# Redesigning a minibinder for a Sphingomonas MarR-type protein

The target is an HTH marR-type domain-containing protein from Sphingomonas.

Target sequence: MNRFQDHPVFVSEDALPQPLSSAELRDLRKLLDREKQRQSIANIGELSGRADGKVNYANLAERIYRARRDRERVFDDSIFADPAWDLLLDLFIRSERNEQVSISSACHASSVPEATALRYLKVLTEKKYVERISHPNDRRSTTLRMTPLGTNLMTEWLEHFRANR

Starting binder: SYNVRVVRQIYRGIRRTFLTSKRRMRGRRLRRLKYNFYQARRYYNEGDYGMFLDYGSELLDTQD

Modelled complex:
């Protein structure tokens, strides 16, 4: 709601911020990691406290997607590629969360060049796992969404994955 | 539950890192930096601090 900028009070030039120092970067990472750990503890409590709630397949899909990205940090990131799967995971997650997904944004979900990602996106659309949505107020703006077919197939796969863990 | 003050401090650091790092990055790394920042900013503005923190972490790793 209210956004307070914690900039120096006397900054007269404003368009070119200075880089964080090495010490400031370390502090930023520590703060970030601590807040992430608070989220992880809360998620464990939520899972333990869920008695009869629905399985959150979007959260499961996101854990799988993040694990795939983490491979790039452990191994050299140039040796792994599965653009169709990365696109399906990302689109499923964002569609389940009712997010608007532009074509450009979707293409960045994988680690391949945009032209390659577009080719796989076309295949997913032709198979009717994914669909394009035109916006009424901006006919040049097209977004993407999982179809009911794509959603059902992804949910089936995620349930099998969850049950066999 | 998140500490909103700390989350805001993290956001300012992430934004500053993005603005300064994009000038020295090119190609695939720059595309990933931009993607991670835009997703982080989106989720921060929406109040989804879990997703914000995850994309913020990816941004810091990308600029490293």
């Amino acid at each position: 709601m209210n956004r307070f900028q914690d900039h120096p009070v006397f900054v007269s030039e404003d368009a070119l911020p200075q880089p964080l120092s090495s010490a400031e970067l370390r502090d930023l990472r520590k703060l970030l990691d601590r807040e992430k750990q608070r989220q992880s503890i809360a998620n464990i409590g939520e899972l333990s406290g869920r008695a009869d709630g629905k399985v959150n397949y979007a959260n499961l899909a996101e854990r799988i997607y993040r694990a795939r990205r983490d491979r790039e940090r452990v191994f050299d990131d140039s040796i792994f590629a599965d653009p169709a799967w990365d696109l399906l995971l990302d689109l499923f997650i964002r569609s389940e969360r009712n997010e608007q997904v532009s074509i450009s944004s979707a293409c960045h979900a994988s680690s391949v060049p945009e032209a390659t990602a577009l080719r796989y996106l076309k295949v997913l659309t032709e198979k009717k796992y994914v669909e394009r949505i035109s916006h009424p107020n901006d006919r040049r703006s097209t977004t993407l969404r999982m179809t009911p077919l794509g959603t059902n197939l992804m949910t089936e796969w995620l349930e099998h994955f969850r049950a066999n863990r | 539950s998140y500490n909103v003050r700390v989350v805001r401090q993290i956001y300012r650091g992430i934004r500053r890192t993005f603005l300064t790092s994009k000038r020295r990055m090119r190609g695939r790394r720059l595309r990933r930096l931009k993607y991670n920042f835009y997703q982080a900013r989106r989720y921060y503005n929406e109040g989804d601090y879990g997703m914000f923190l995850d994309y913020g972490s990816e941004l810091l790793d990308t600029q490293d």

All structures and binding effects here, however plausible, are computed rather than measured.

## Helix 1 and the target's N-terminal region

How does T20I + N45D compare with the starting binder, the first incumbent? It underperforms in silico. The binder's Thr20, in helix 1, rests against the target's Pro17-Gln18-Pro19 loop, while Asn45 in helix 2 has no regular partner. The candidate cannot be placed reliably on the target. Trading threonine's hydroxyl for extra hydrocarbon may upset the fit at the loop, but the new negative charge could also matter.

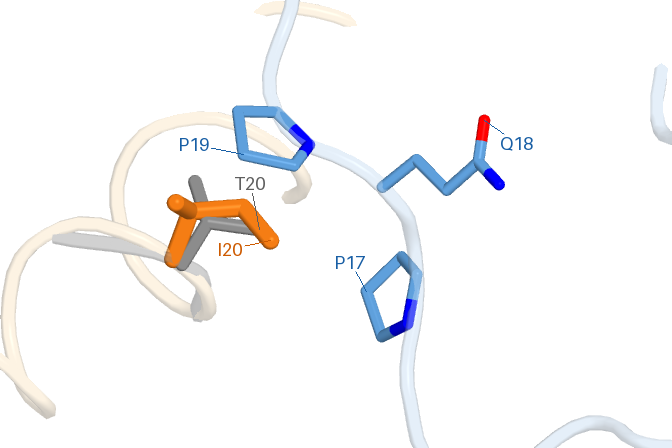
T20I by the target's Pro17, Gln18 and Pro19, with the candidate laid onto the incumbent's pose (old side chain gray, new one orange, target residues blue). The close-ups each come from a single predicted structure, whose polar contacts are dashed; some don't hold up in repeat predictions, and the text doesn't count them.

What does R12F + R16W do? Predicted affinity stays about level. The binder's Arg16 touches the target's Leu20 and hydrogen-bonds to the backbone of Gln18. Trp16 keeps these interactions and adds the target's Arg3 and Pro17, while Phe12 reaches the target's Phe4, where Arg12 had no lasting contact. The binder repositions, bringing helix 2 against the target's Ser111 and Val112, yet the added contacts yield no net gain.

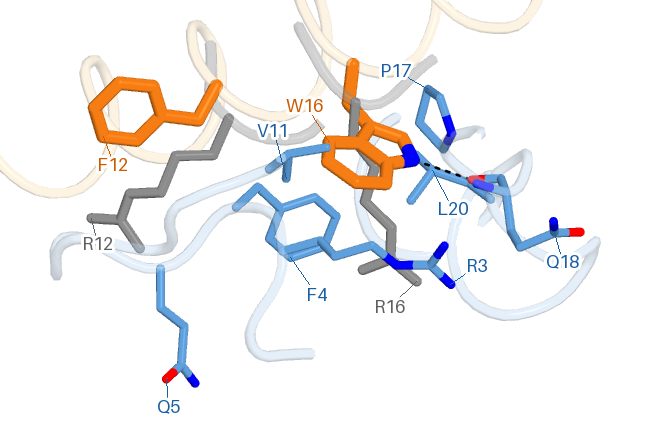
R12F and R16W among target residues including Arg3, Phe4, Pro17, Gln18 and Leu20.

And if the pair is V6K + R12F? This candidate scores about the same as the incumbent. Like the valine before it, the binder's Lys6 lies against the target's Leu31 and Glu35, but it brings a positive charge near the target's Arg34. In a shifted pose, Phe12 now meets the target's Val11. Its changing partner suggests that the ring has no well-defined pocket.

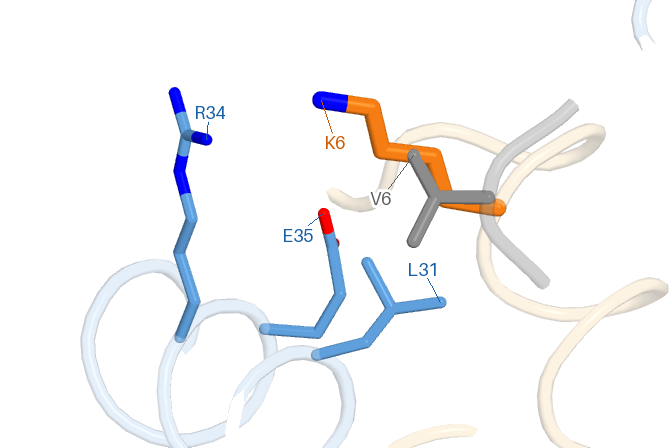
V6K beside the target's Leu31, Arg34 and Glu35.

How does I14M + T20L fare? It is expected to reduce affinity. The binder's Ile14 only grazes the target's Leu28 and Leu32, and Thr20 sits on the proline-rich loop. With methionine and leucine in their places, no dependable arrangement emerges. Once more a larger, nonpolar residue at position 20 accompanies a loss, though the methionine may contribute.

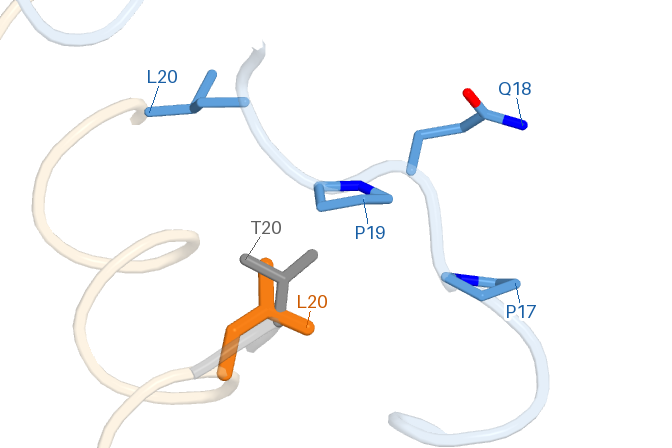
T20L beside the target's Pro17, Gln18, Pro19 and Leu20.

## Helix 3 and the helices it faces

What happens with L60F + D64Y at the binder's C-terminal end? The candidate scores below the incumbent. The binder's Leu60 nestles against the target's Leu28 and Arg29, whereas the terminal Asp64 has no consistent contact. The new complex is too uncertain to inspect. A rigid ring may fit poorly where leucine sat, but the effect of the terminal tyrosine cannot be separated out.

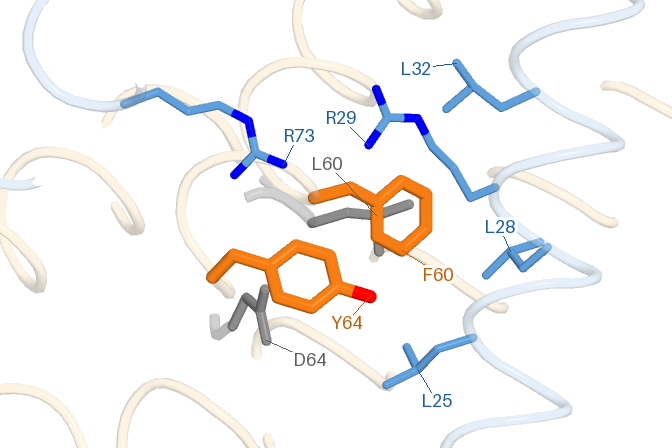
L60F and D64Y with the target's Leu25, Leu28, Arg29, Leu32 and Arg73.

What about the smaller side chains of T20S + L53V? They are predicted to destabilize the complex, and its geometry becomes uncertain. The binder's Leu53 lies along the target's Glu35 and Lys36. Valine is shorter and less comfortable in a helix, and serine lacks the methyl that Thr20 can offer the prolines. Candidates with larger and smaller residues at position 20 have now lost, which hints that threonine's particular shape matters, although each carried a second replacement.

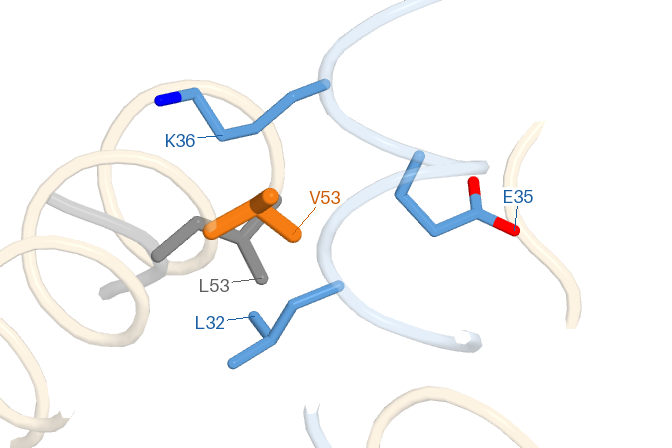
L53V beside the target's Leu32, Glu35 and Lys36.

Where does N45F + M51R land? It ties, roughly, with the incumbent in silico. The binder's Met51 brushes the target's Glu62. As the binder resettles, Arg51 forms a salt bridge with that glutamate and a hydrogen bond to the target's Asn59, but also approaches the target's Arg97, so attraction and repulsion may cancel. Position 45 stays out of the interface.

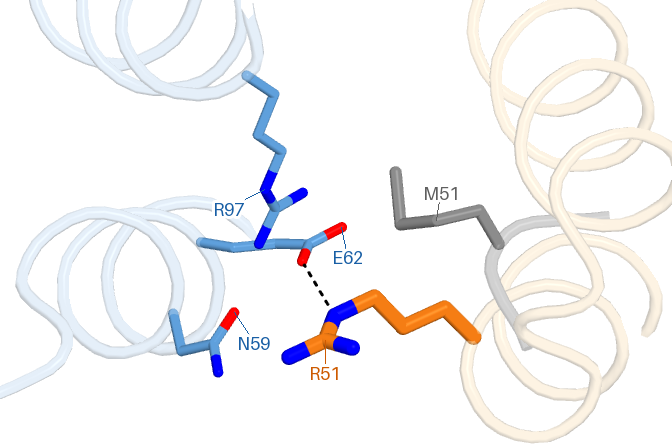
M51R with the target's Asn59, Glu62 and Arg97.

## Along helices 1 and 2

What comes of N3D + Y43F? Predicted affinity hardly moves. The binder's Asp3, like Asn3, only skims the target's Glu35 and Arg38, and neither tyrosine nor phenylalanine at binder position 43 holds a contact. A change in placement brings the binder's Arg16 against the target's Pro17 without evident benefit.

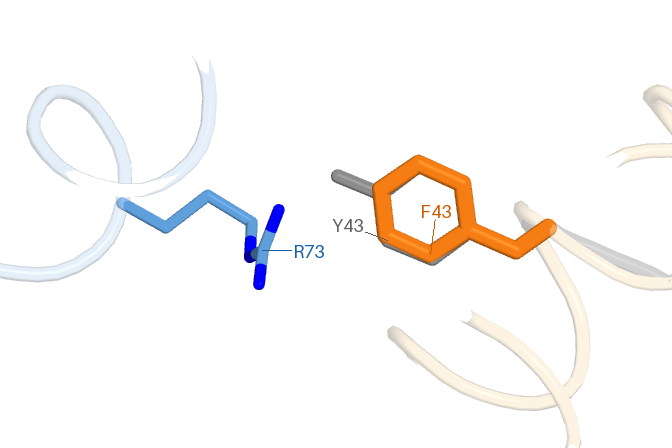
Y43F near the target's Arg73, with the old binder laid onto the new pose.

Does Y11F + N45F make a difference? It scores on a par with the incumbent. Neither binder position engages the target before or after. The binder moves and its Tyr55 meets the target's Arg66, but the phenylalanines themselves appear to have nothing to bury against.

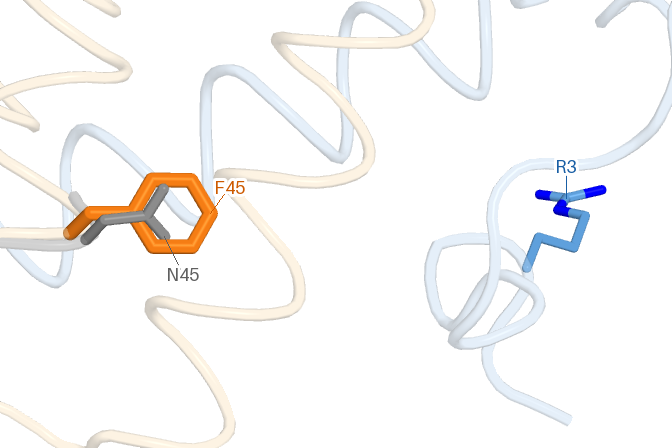
N45F with the target's Arg3.

How is V4P + K22V received? The computed outcome is essentially unchanged. Both positions belong to the binder's helix 1, and neither old nor new side chains keep in touch with the target, although the pose alters. Proline usually disrupts helices, but it is probably tolerated here because it falls in the first turn.

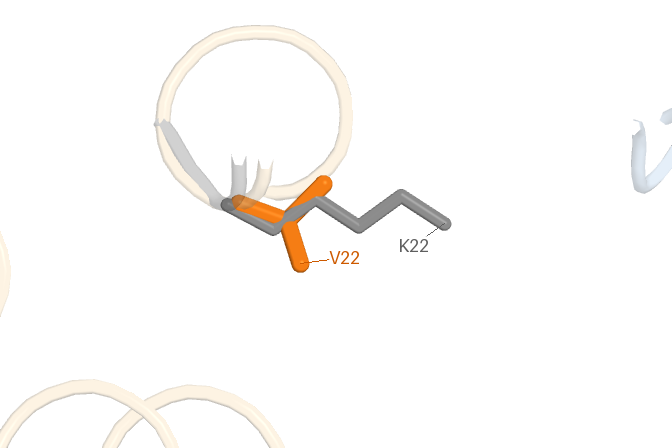
K22V, with the old binder laid onto the new pose and no target residue near enough to draw.

What follows from Y35R + E58D? Predicted affinity increases sharply, and this candidate becomes the incumbent. Neither Tyr35 in the binder's helix 2 nor Glu58 in helix 3 had a stable partner. In a new pose, Arg35 lies along the target's Arg69, His108 and Ala109, makes a salt bridge with Glu72 and hydrogen-bonds to Ser111. Asp58 pairs with the target's Arg66 and Arg73, and the binder's Arg28 and Arg31 gain contacts too.

Complementary charges on both helices plausibly hold the binder in place, outweighing repulsion between its Arg35 and the target's Arg69. The replacements arrive together, so neither can claim the gain alone.

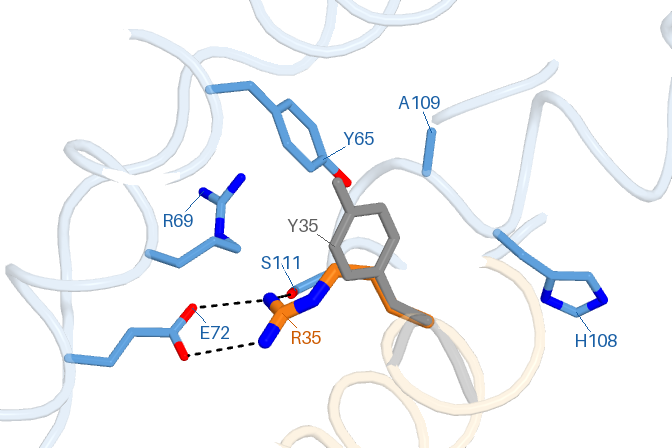
Y35R among the target's Tyr65, Arg69, Glu72, His108, Ala109 and Ser111, with the old binder laid onto the new pose.

## Target loops and charged patches

How does G13L + R42K measure up to the new incumbent? It underperforms in silico. In helix 1, Leu13 makes firmer contact with the target's Leu20 and Leu28 than glycine did. In helix 2, Arg42 lay against the target's Arg94 and formed a salt bridge with Glu99; Lys42 pairs with the target's Asp90 instead and remains near Arg94's positive charge. The binder's Tyr43 and Tyr55 lose hydrogen bonds to the target's Arg97 and Glu62, respectively. Disturbing this polar network may cost more than the leucine supplies.

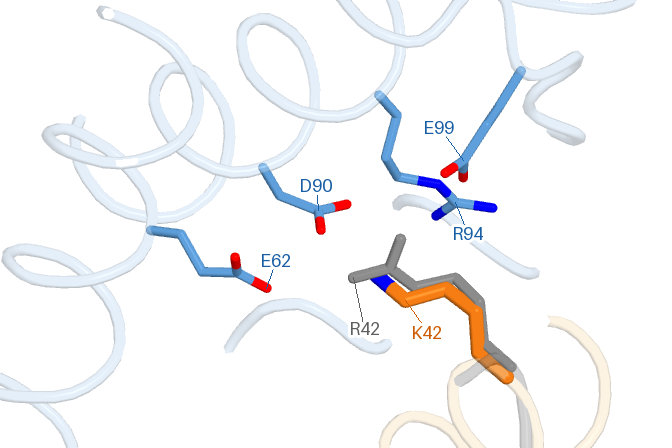
R42K with the target's Glu62, Asp90, Arg94 and Glu99.

What is the effect of R16W + R31I? The candidate scores far above the incumbent and takes its place. The binder's Trp16 preserves the contact with the target's Leu20 and the hydrogen bond to the Gln18 backbone, and adds Pro17. In helix 2, Ile31 gives up arginine's hydrogen bond to the target's Ser111 backbone but still covers Ser111, Val112 and Pro113.

Both loops offer nonpolar surface, which probably suits these side chains better than charged ones, even though some polar links elsewhere disappear. R16W brought no gain earlier alongside R12F, so the benefit may come from Ile31, from the pair, or from the changed background.

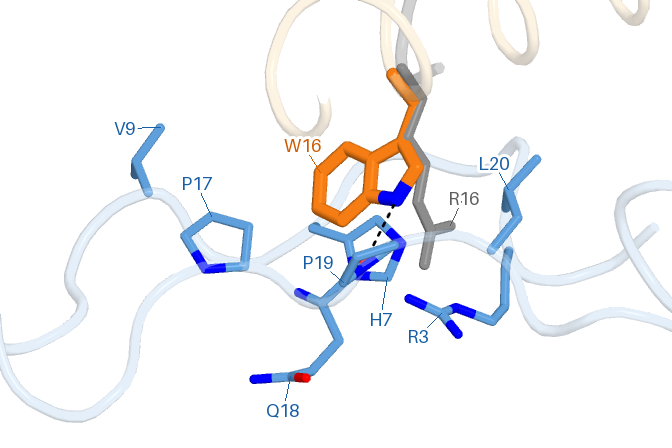
R16W among target residues including Pro17, Gln18, Pro19 and Leu20.

What does N3E + K34I bring? Predicted affinity decreases. The binder's Asn3 had only a faint contact with the target's Glu35 and Arg38. The longer Glu3 forms a salt bridge with Arg38 and a hydrogen bond to the target's Gln39, though it sits near the negative Glu35. Binder Ile34 touches the target's His108, as lysine did. Along helix 1, Val7 gains a contact while Tyr2, Val6 and Ile10 each give one up. The contacts do not clearly account for the loss.

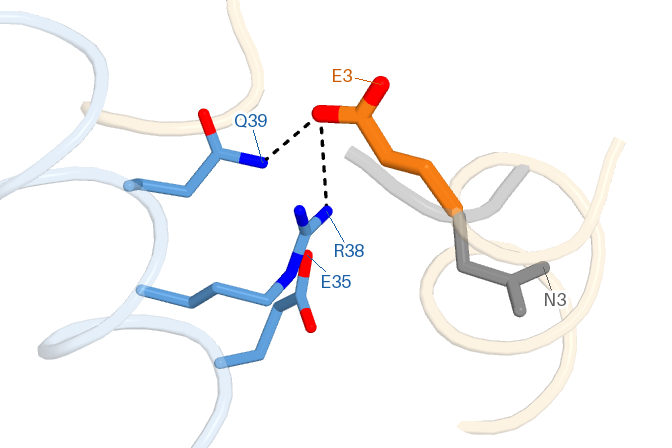
N3E beside the target's Glu35, Arg38 and Gln39.

And with N3E + Q39F? This pair is expected to enhance affinity, and the candidate becomes the incumbent. The binder's Glu3 again hydrogen-bonds to the target's Gln39, and helix 1 trades the same contacts. In helix 2, Gln39 had a hydrogen bond to the target's Asp90, whereas Phe39 settles against the target's Tyr65 and Ala109, a natural setting for an aromatic ring. The binder's Tyr38 also engages the target's Arg94 and Ser105. Because N3E appears in both a loss and a gain, Phe39 is the likelier contributor, though it is never tested alone.

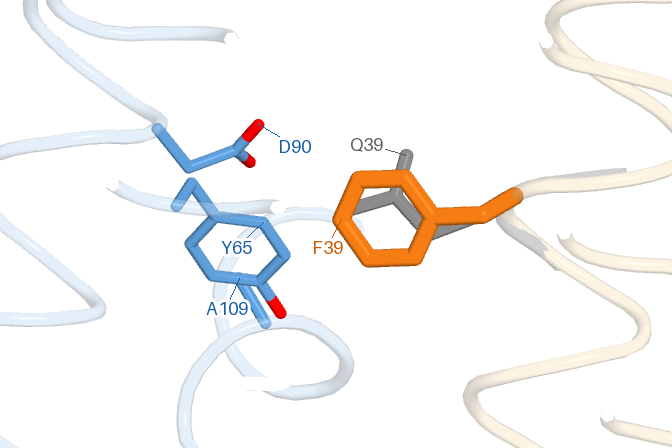
Q39F with the target's Tyr65, Asp90 and Ala109.

How does R32Y + R42H perform? It scores far below the incumbent, and the binder's position on the target is left unresolved. The binder's Arg32 was loosely adjacent to the target's Glu72 and Asp77, while Arg42 by now forms a salt bridge with the target's Asp90 and leans on Arg94. Both replacements remove positive charge near acidic residues. Neither lysine nor histidine reproduces arginine's long reach and flat charged tip, which may explain why both candidates altered at position 42 lose.

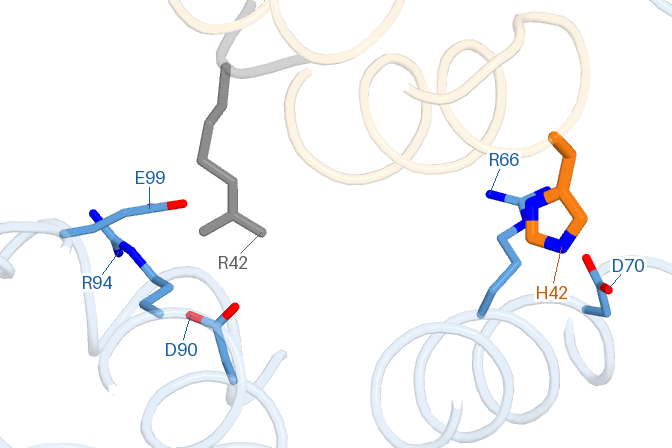
R42H near target residues including Asp90, Arg94 and Glu99, with the candidate laid onto the incumbent's pose.

What results from R35M + D54Y? It is predicted to destabilize the complex greatly. The binder's Met35 still lies against the target's Arg69 and His108 but loses arginine's salt bridge with Glu72 and hydrogen bond to Ser111. Binder Asp54 had a salt bridge with the target's Lys36; as the binder shifts, Tyr54 instead contacts the target's Arg66, Asp70 and Arg73. These new interactions apparently cannot make up for the lost charge pairs, and the blame cannot be divided between the replacements.

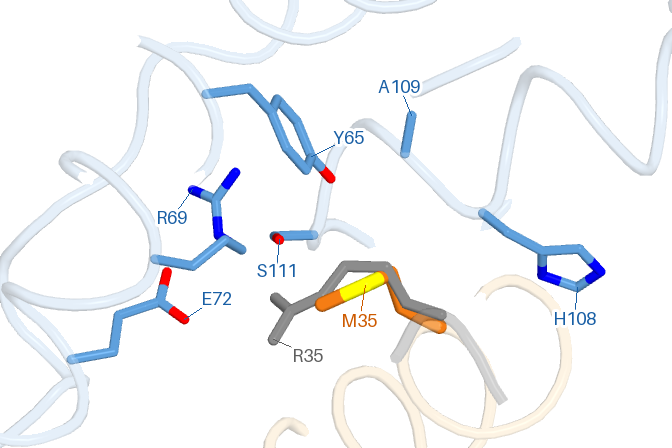
R35M among the target's Tyr65, Arg69, Glu72, His108, Ala109 and Ser111.

How about I14T + T17F in helix 1? Predicted affinity decreases steeply, with no trustworthy model of the complex. The binder's Ile14 and Thr17 lie at the edge of a patch formed by the target's Leu20, Leu25, Leu28 and Leu32. Threonine at 14 makes this face more polar, and phenylalanine at 17 may crowd it. Either could also disturb the binder's own fold, so the cause remains open.

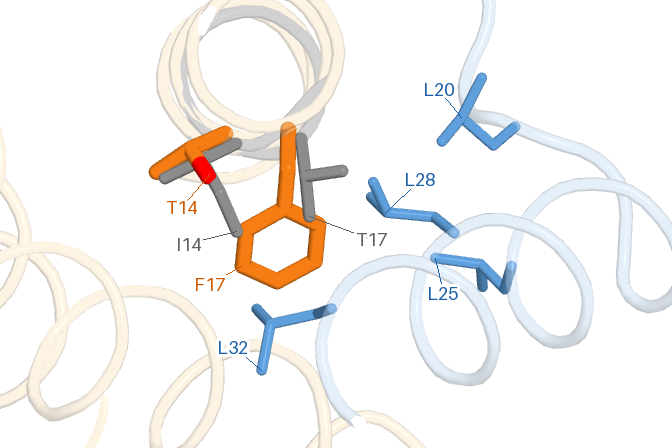
I14T and T17F by the target's Leu20, Leu25, Leu28 and Leu32, with the candidate laid onto the incumbent's pose.

## The whole interface

The best design carries N3E + R16W + R31I + Y35R + Q39F + E58D. It far outperforms the starting binder in silico, and its interface is modelled with confidence.

Final binder: SYEVRVVRQIYRGIRWTFLTSKRRMRGRRLIRLKRNFYFARRYYNEGDYGMFLDYGSDLLDTQD

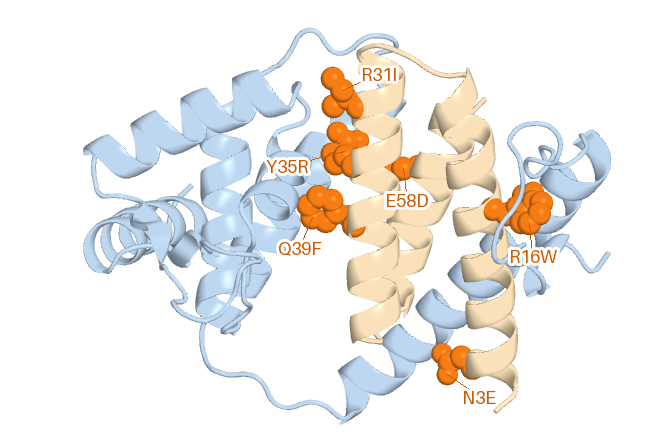
The final complex, with the target pale blue, the binder pale orange and side chains that differ from the start as orange spheres.

What does this target want from a binder? The predictions favor nonpolar side chains on its loops and leucine-rich helix. The binder's Trp16 and Thr20 cover the target's loop from Pro17 to Leu20, Ile31 covers Ser111 to Pro113, and Phe39 meets Tyr65 and Ala109. The binder's Val6, Ile10, Leu53 and Leu60 line the target helix that runs through Leu28, Leu31 and Leu32.

Around these, the predictions favor matched charges. Binder arginines at 35 and 42 pair with the target's Glu72 and Asp90, and aspartates at 54, 58 and 61 pair with its Lys36, Arg66 and Arg29.

They discourage giving up Arg35, Arg42 or Asp54, replacing Thr20 or Ile14, shortening Leu53, and placing rings at 17 or 60, while the replacements tried at the noncontacting positions 4, 11, 22 and 45 offer no predicted gain. Since every candidate changes two residues, these preferences are firmer for combinations than for any single position.